Substitutions in a minibinder against Clostridium phosphoenolpyruvate--glycerone phosphotransferase

The target is phosphoenolpyruvate--glycerone phosphotransferase from Clostridium, possibly just one domain of it.

Target sequence: MISLVLLSHSKKLVQGLKELIMQMTPEIDLYMVGGTADGGIGSDYDETLKVLKEAYREEGVIVLFDLGSTYMTVDMVMDEIEEERKNKIKIIDAALVEGGVTAAVAISSGSDLETIEETLKPLKLGKI

Starting binder: SKRKRERRRRLQELGQILIQLLREHNEAEEEEDDEEREEMKRVISEQIAEVFREIFRVAGEEAQ

Structure prediction before any mutation:
Amino acid sequence: MISLVLLSHSKKLVQGLKELIMQMTPEIDLYMVGGTADGGIGSDYDETLKVLKEAYREEGVIVLFDLGSTYMTVDMVMDEIEEERKNKIKIIDAALVEGGVTAAVAISSGSDLETIEETLKPLKLGKI
Amino acid sequence: SKRKRERRRRLQELGQILIQLLREHNEAEEEEDDEEREEMKRVISEQIAEVFREIFRVAGEEAQ
Repeated sequence: MISLVLLSHSKKLVQGLKELIMQMTPEIDLYMVGGTADGGIGSDYDETLKVLKEAYREEGVIVLFDLGSTYMTVDMVMDEIEEERKNKIKIIDAALVEGGVTAAVAISSGSDLETIEETLKPLKLGKI
Repeated sequence: SKRKRERRRRLQELGQILIQLLREHNEAEEEEDDEEREEMKRVISEQIAEVFREIFRVAGEEAQ
């Protein structure tokens, strides 16, 4: 099963989005990183790296993020990922809430990585 | 509970409609006539927005 990773500056934001998604698709493998280690607003490089490694699947990983500064964190984290795994991790510039719901439904329906990327195209925001 | 299971079923139905509308939006990009293509995308985008509003409305009923 493809896994879904949600990244945000805010722990409360990703927790709320997780609750919405779990109402619809409780069976999916959902991961999230929100805020800093001390509970503040921001990014956490180490936790993002840890979560990305835990979320890795040969079927693929969909990564969604709230803002471009969160993208910069995960882009740096990708440098620590084994080269042969990088093409299975898709960091997608889609609206976080709408994209998260869409990705979750597509994963639960058995869509493959390329199909999910295609499905998310109309939700692109240009955050990067 | 029965109420919770029924809400989940409705959210799942709305999710399938959402996926289909997004697929149709992508297919509309292949229309050769510029005016027709943009009108199709506009109509489908409004339908997508309505489905998201309904998803969030249904999910919010649990919070109340």

Nothing here has been assayed; all structures and effects on binding are model predictions.

The first mutant has methionine in place of Arg8 in the binder's first helix and proline in place of Phe52 in its second, and is predicted to bind about as well as the starting design. Met8 adds the target's Met24 to the existing contact with Pro26. Pro52 keeps the target's Glu98 but loses Val101 and Leu123. Proline usually disrupts a helix, so this tolerance is surprising, and gains and losses may cancel. The starting design remains the template, the best design so far.

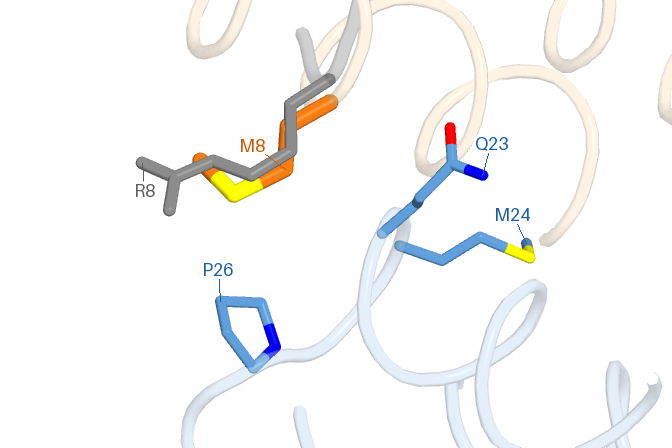
Methionine in place of Arg8, with the old side chain gray, the new one orange, and target Gln23, Met24 and Pro26 blue. Here and below, any dashes link polar atoms that lie close in one sampled model; some don't hold up in repeat predictions, and the text doesn't count them.

Threonine in place of Ile19 with tyrosine in place of Leu22, both in the first helix, is expected to weaken the complex greatly. In the template, Ile19 rests on the target's Val105, and Leu22 sits among its Thr102, Thr119, Pro122 and Leu123. The mutant cannot be placed reliably on the target. Threonine may be too polar or tyrosine too bulky, but the effects cannot be separated.

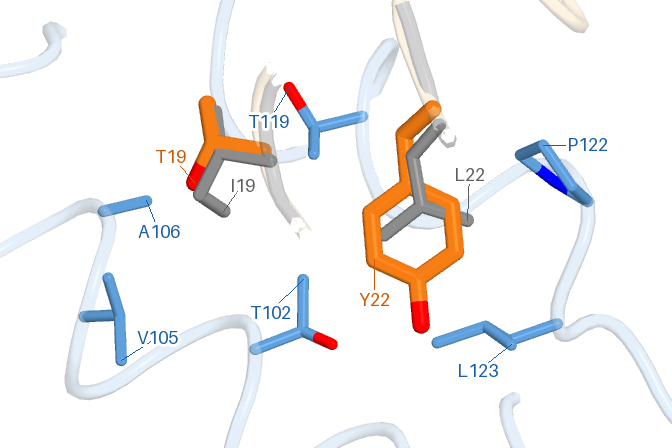
Threonine at 19 and tyrosine at 22, overlaid on the template's pose, with target Thr102, Val105, Pro122 and Leu123.

For leucine in place of Ile19, the prediction is a gain in binding. Leucine keeps the target's Val105 and also reaches Ala106, although binder Gln12 loses its hydrogen bond to the backbone of target Met24. Moving the branch one carbon outward probably fits this nonpolar patch better, and leucine also favors a helix. This mutant becomes the template.

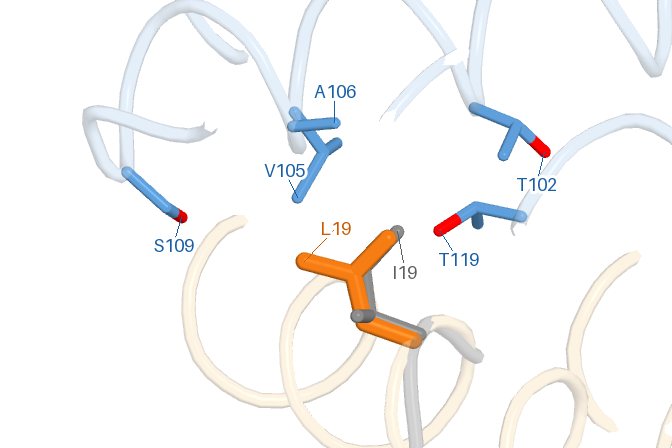
Leucine in place of Ile19, near target Val105 and Ala106.

With histidine in place of Phe52 and leucine in place of Ile55, predicted binding drops sharply. Phe52 had covered the target's Glu98, Val101 and Leu123, while Ile55 lay against its Met24; now no dependable pose emerges. A polar ring may suit that largely nonpolar surface poorly, but given the earlier tolerance of proline, the change at 55 could matter too.

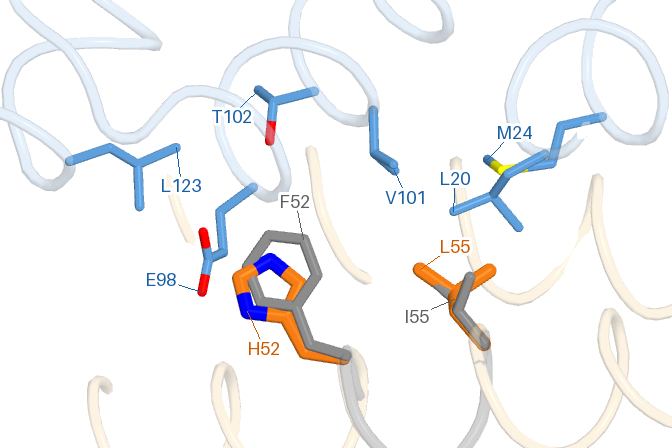
Histidine at 52 and leucine at 55, with target Met24, Glu98, Val101 and Leu123.

The binder bearing glutamine in place of Ala59, late in the second helix, is predicted to hold the target less well than the template. Alanine only grazes the target's Leu20 and Gln23. Glutamine hydrogen-bonds to the Leu20 backbone and to Gln23, which it also leans against, but binder Phe56 loses contact with Leu20. The new bonds may not repay the lost packing and the cost of drawing an amide out of water.

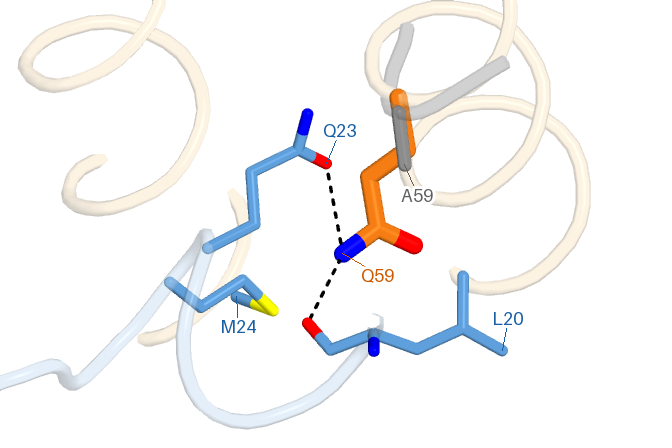
Glutamine in place of Ala59, beside target Leu20, Gln23 and Met24.

Methionine in place of Leu22 is expected to strengthen the complex. It touches the same target residues as leucine, Thr102, Thr119, Pro122 and Leu123, so the contacts alone do not explain the gain. A flexible, unbranched chain may settle among them more comfortably. Met22 joins Leu19 in the template.

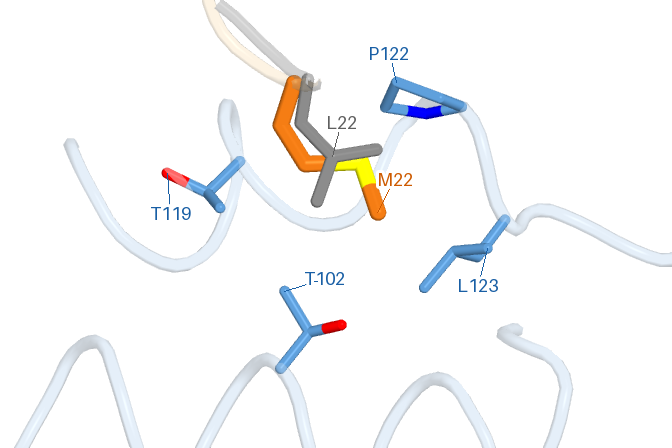
Methionine in place of Leu22, among target Thr102, Thr119, Pro122 and Leu123.

The computed result for threonine in place of Met22 with phenylalanine in place of His25 is a loss of binding. Thr22 retains the target's Thr119 and Pro122 but no longer reaches Thr102 or Leu123. One turn along the helix, Phe25 lies on Pro122 just as histidine did. The shorter side chain at 22 is the likelier cause, though neither substitution is tested alone.

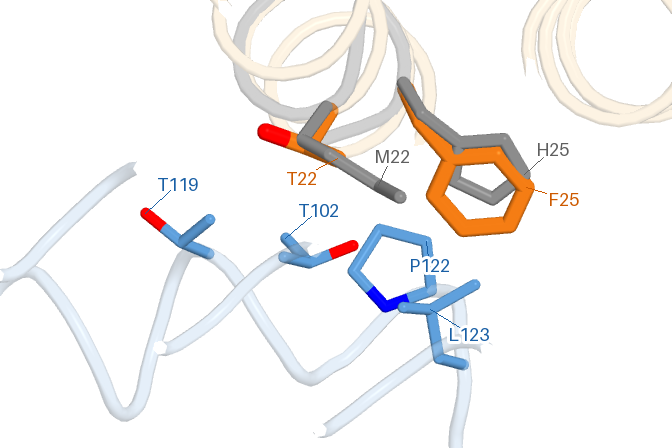
Threonine at 22 and phenylalanine at 25, with target Thr102, Thr119, Pro122 and Leu123.

If histidine goes in place of Glu62, in the binder's tail, predicted binding stays about the same. Glutamate only brushes the target's Gln23, and histidine makes no lasting contact, which suggests a peripheral position. Binder Arg7 and the backbone of Ala59 gain hydrogen bonds to Gln23 without evident benefit. The template keeps Glu62.

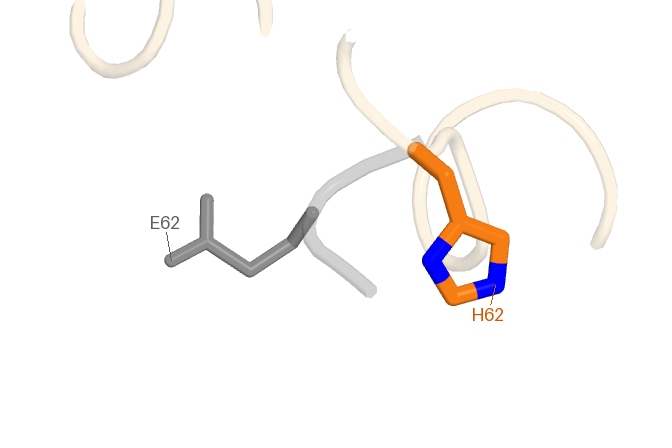
Histidine in place of Glu62, with the earlier binder overlaid on the new pose and no target residue near enough to draw.

A mutant with methionine in place of Arg8 and leucine in place of Ala59 is predicted to bind better than the template. Met8, like the arginine, stays at the fringe near the target's Gln23 and Pro26, now skimming Met24 too. Leu59 sits properly against the target's Leu20 and Gln23. Elsewhere, binder Arg7 hydrogen-bonds to target Gln23, Phe52 meets Leu123, and Phe56 meets Val101. Nonpolar filling at 59 is a plausible explanation, especially given the glutamine result, but the credit belongs to the pair. Both enter the template.

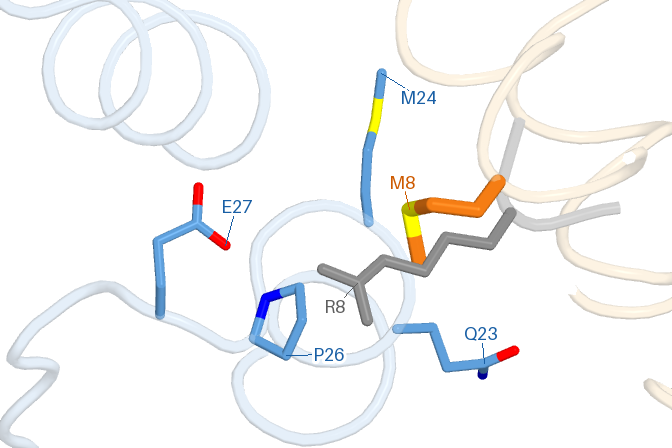
Methionine in place of Arg8, near target Gln23, Met24 and Pro26.

Glutamine in place of Leu19 is expected to weaken the complex severely. It still touches the target's Val105 but gives up Ala106, and binder Gln16 loses its hydrogen bond to target Ser109. The amide probably sits against a nonpolar surface that offers nothing in exchange for the water it sheds.

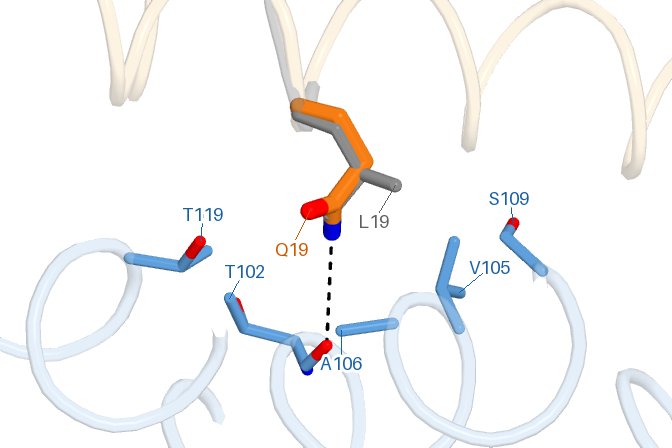
Glutamine in place of Leu19, near target Val105, Ala106 and Ser109.

For aspartate in place of Leu19, the model predicts a large loss of binding. Leucine's contacts with the target's Val105 and Ala106 give way to a complex with no trustworthy arrangement. Burying a short, charged side chain there would be costly, consistent with this position needing hydrocarbon.

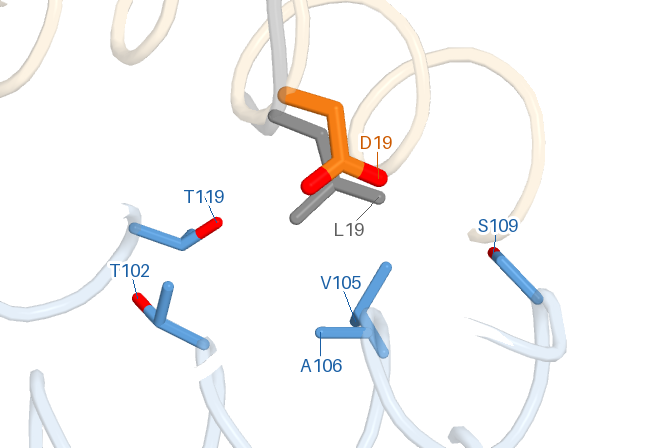
Aspartate in place of Leu19, overlaid on the template's pose, near target Val105 and Ala106.

With serine in place of Asn26, in the first helix, predicted binding goes down. Asparagine hydrogen-bonds to the backbone of the target's Glu118 and rests on Pro122. Serine touches Glu118 and hydrogen-bonds to it, but loses both the backbone bond and Pro122, while binder Phe52 slips off target Val101. Asparagine's longer reach seems to secure this edge better.

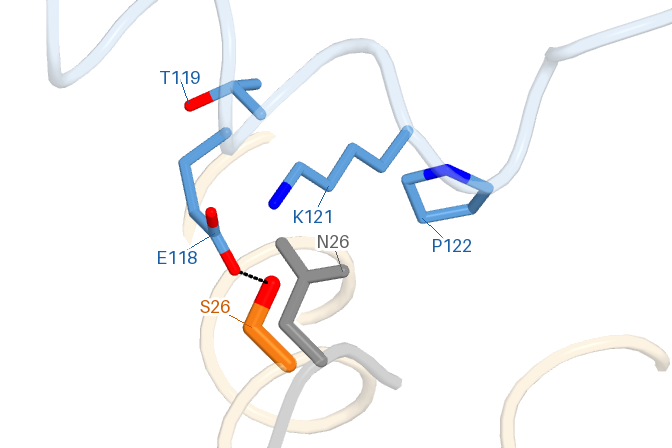
Serine in place of Asn26, beside target Glu118 and Pro122.

The binder carrying tyrosine in place of Phe56 and valine in place of Leu59 is predicted to bind less tightly than the template. Tyr56 keeps the target's Leu20 but loses Val97 and Val101. Val59 keeps its Gln23 but loses Leu20, and binder Phe52 parts from target Leu123. The added hydroxyl, the shorter valine, or both may loosen the second helix's nonpolar packing.

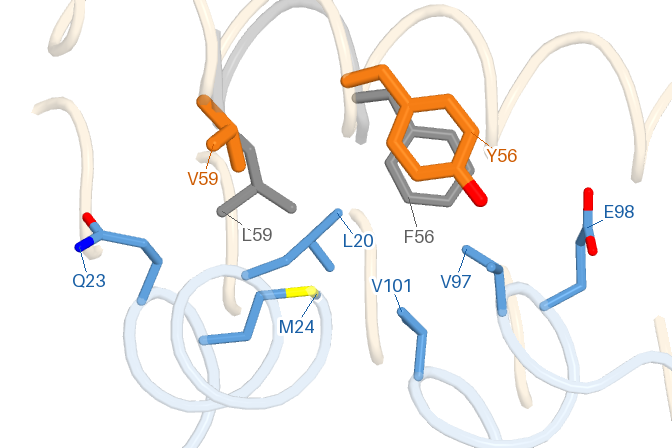
Tyrosine at 56 and valine at 59, with target Leu20, Gln23, Val97 and Val101.

Glutamate in place of Arg7 with leucine in place of Phe52 is expected to leave the complex much weaker. Arginine's hydrogen bond to the target's Gln23 disappears, and glutamate finds no steady partner. Leu52 retains only the target's Glu98, which binder Phe56 now also touches, and loses Val101 and Leu123. Proline shed those same contacts without a net penalty in an earlier background, so that loss may not be the whole explanation; the charge reversal at 7 may contribute.

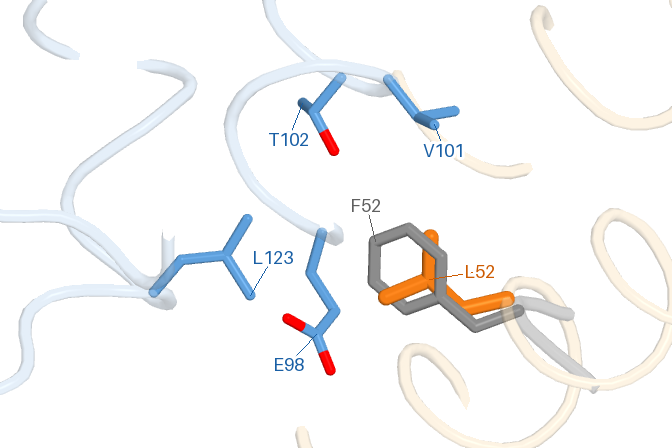
Leucine in place of Phe52, with target Glu98, Val101 and Leu123.

The prediction for tyrosine in place of Leu19 is a steep loss of binding. No credible pose remains to replace leucine's fit on the target's Val105 and Ala106. The ring is probably too large, and its hydroxyl may be unwelcome, so the site appears to restrict size as well as polarity.

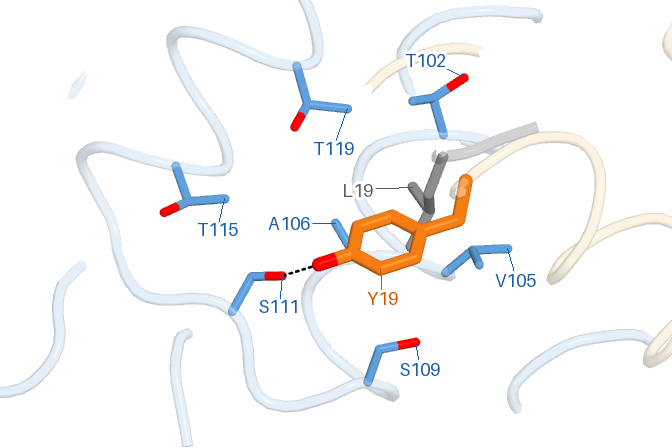
Tyrosine in place of Leu19, overlaid on the template's pose, near target Thr102, Val105, Ala106 and Ser109.

If arginine returns in place of Met8 and serine goes in place of Gly15, predicted binding falls. Arg8 hydrogen-bonds to the backbone of the target's Gln23 and Met24, which methionine only skimmed. Ser15 presses on the target's Val105, where glycine hardly made contact. However, binder Leu11 loses target Met24, Gln16 loses its bond to Ser109, and Phe52 loses Val101. Serine may wedge the first helix outward, though the arginine could share responsibility.

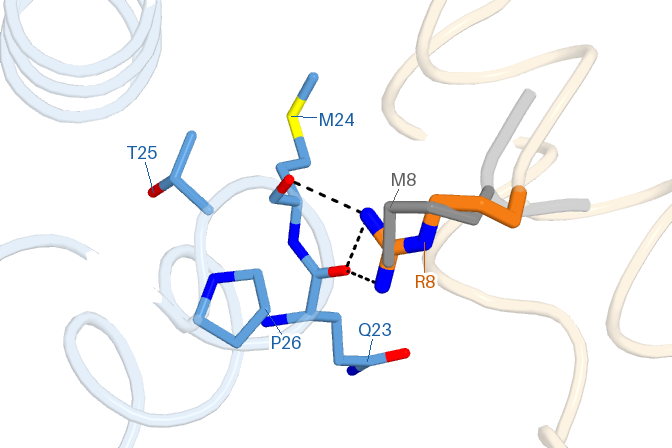
Arginine in place of Met8, with target Gln23, Met24 and Pro26.

The best design overall carries Met8, Leu19, Met22 and Leu59. It is predicted to bind far better than the starting design, and its interface is modelled with confidence.

Final binder: SKRKRERMRRLQELGQILLQLMREHNEAEEEEDDEEREEMKRVISEQIAEVFREIFRVLGEEAQ

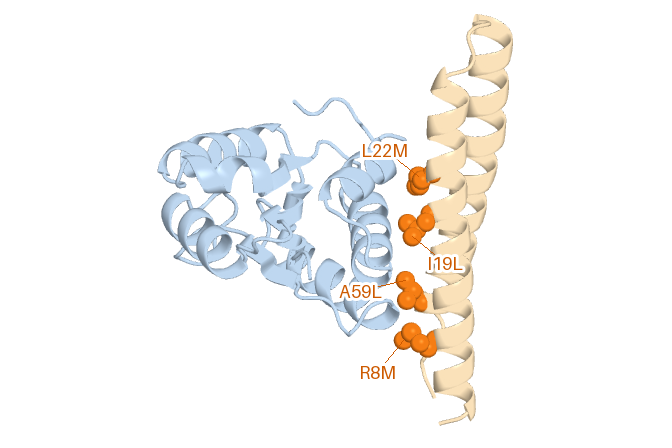
The final complex, with the target pale blue, the binder pale orange, and side chains that differ from the start as orange spheres.

The predictions favor well-fitted nonpolar side chains on both binder helices. The clearest preference is for leucine at 19, against the target's Val105 and Ala106: isoleucine does less well, and glutamine, aspartate and tyrosine do far worse. Position 22 favors methionine, spanning the target's Thr102, Thr119, Pro122 and Leu123. On the second helix, the favored set is Phe52, Ile55, Phe56 and Leu59, covering the target's Leu20, Gln23, Met24, Val97, Glu98, Val101 and Leu123. Support for that set and for Met8 comes mostly from paired substitutions, and the evidence at 52 is mixed.

Around this core, the favored design keeps Leu11 on target Met24, Leu18 on Thr102 and His25 on Pro122, with hydrogen bonds from binder Asn26 to the Glu118 backbone, Gln16 to Ser109 and Arg7 to Gln23. Position 62 seems to matter little. The predictions argue against polar or bulky residues at 19, shortening Asn26 and, less certainly, shortening Met22 or Leu59 or enlarging Gly15. They also disfavor adding hydrogen bonds at the expense of nonpolar packing.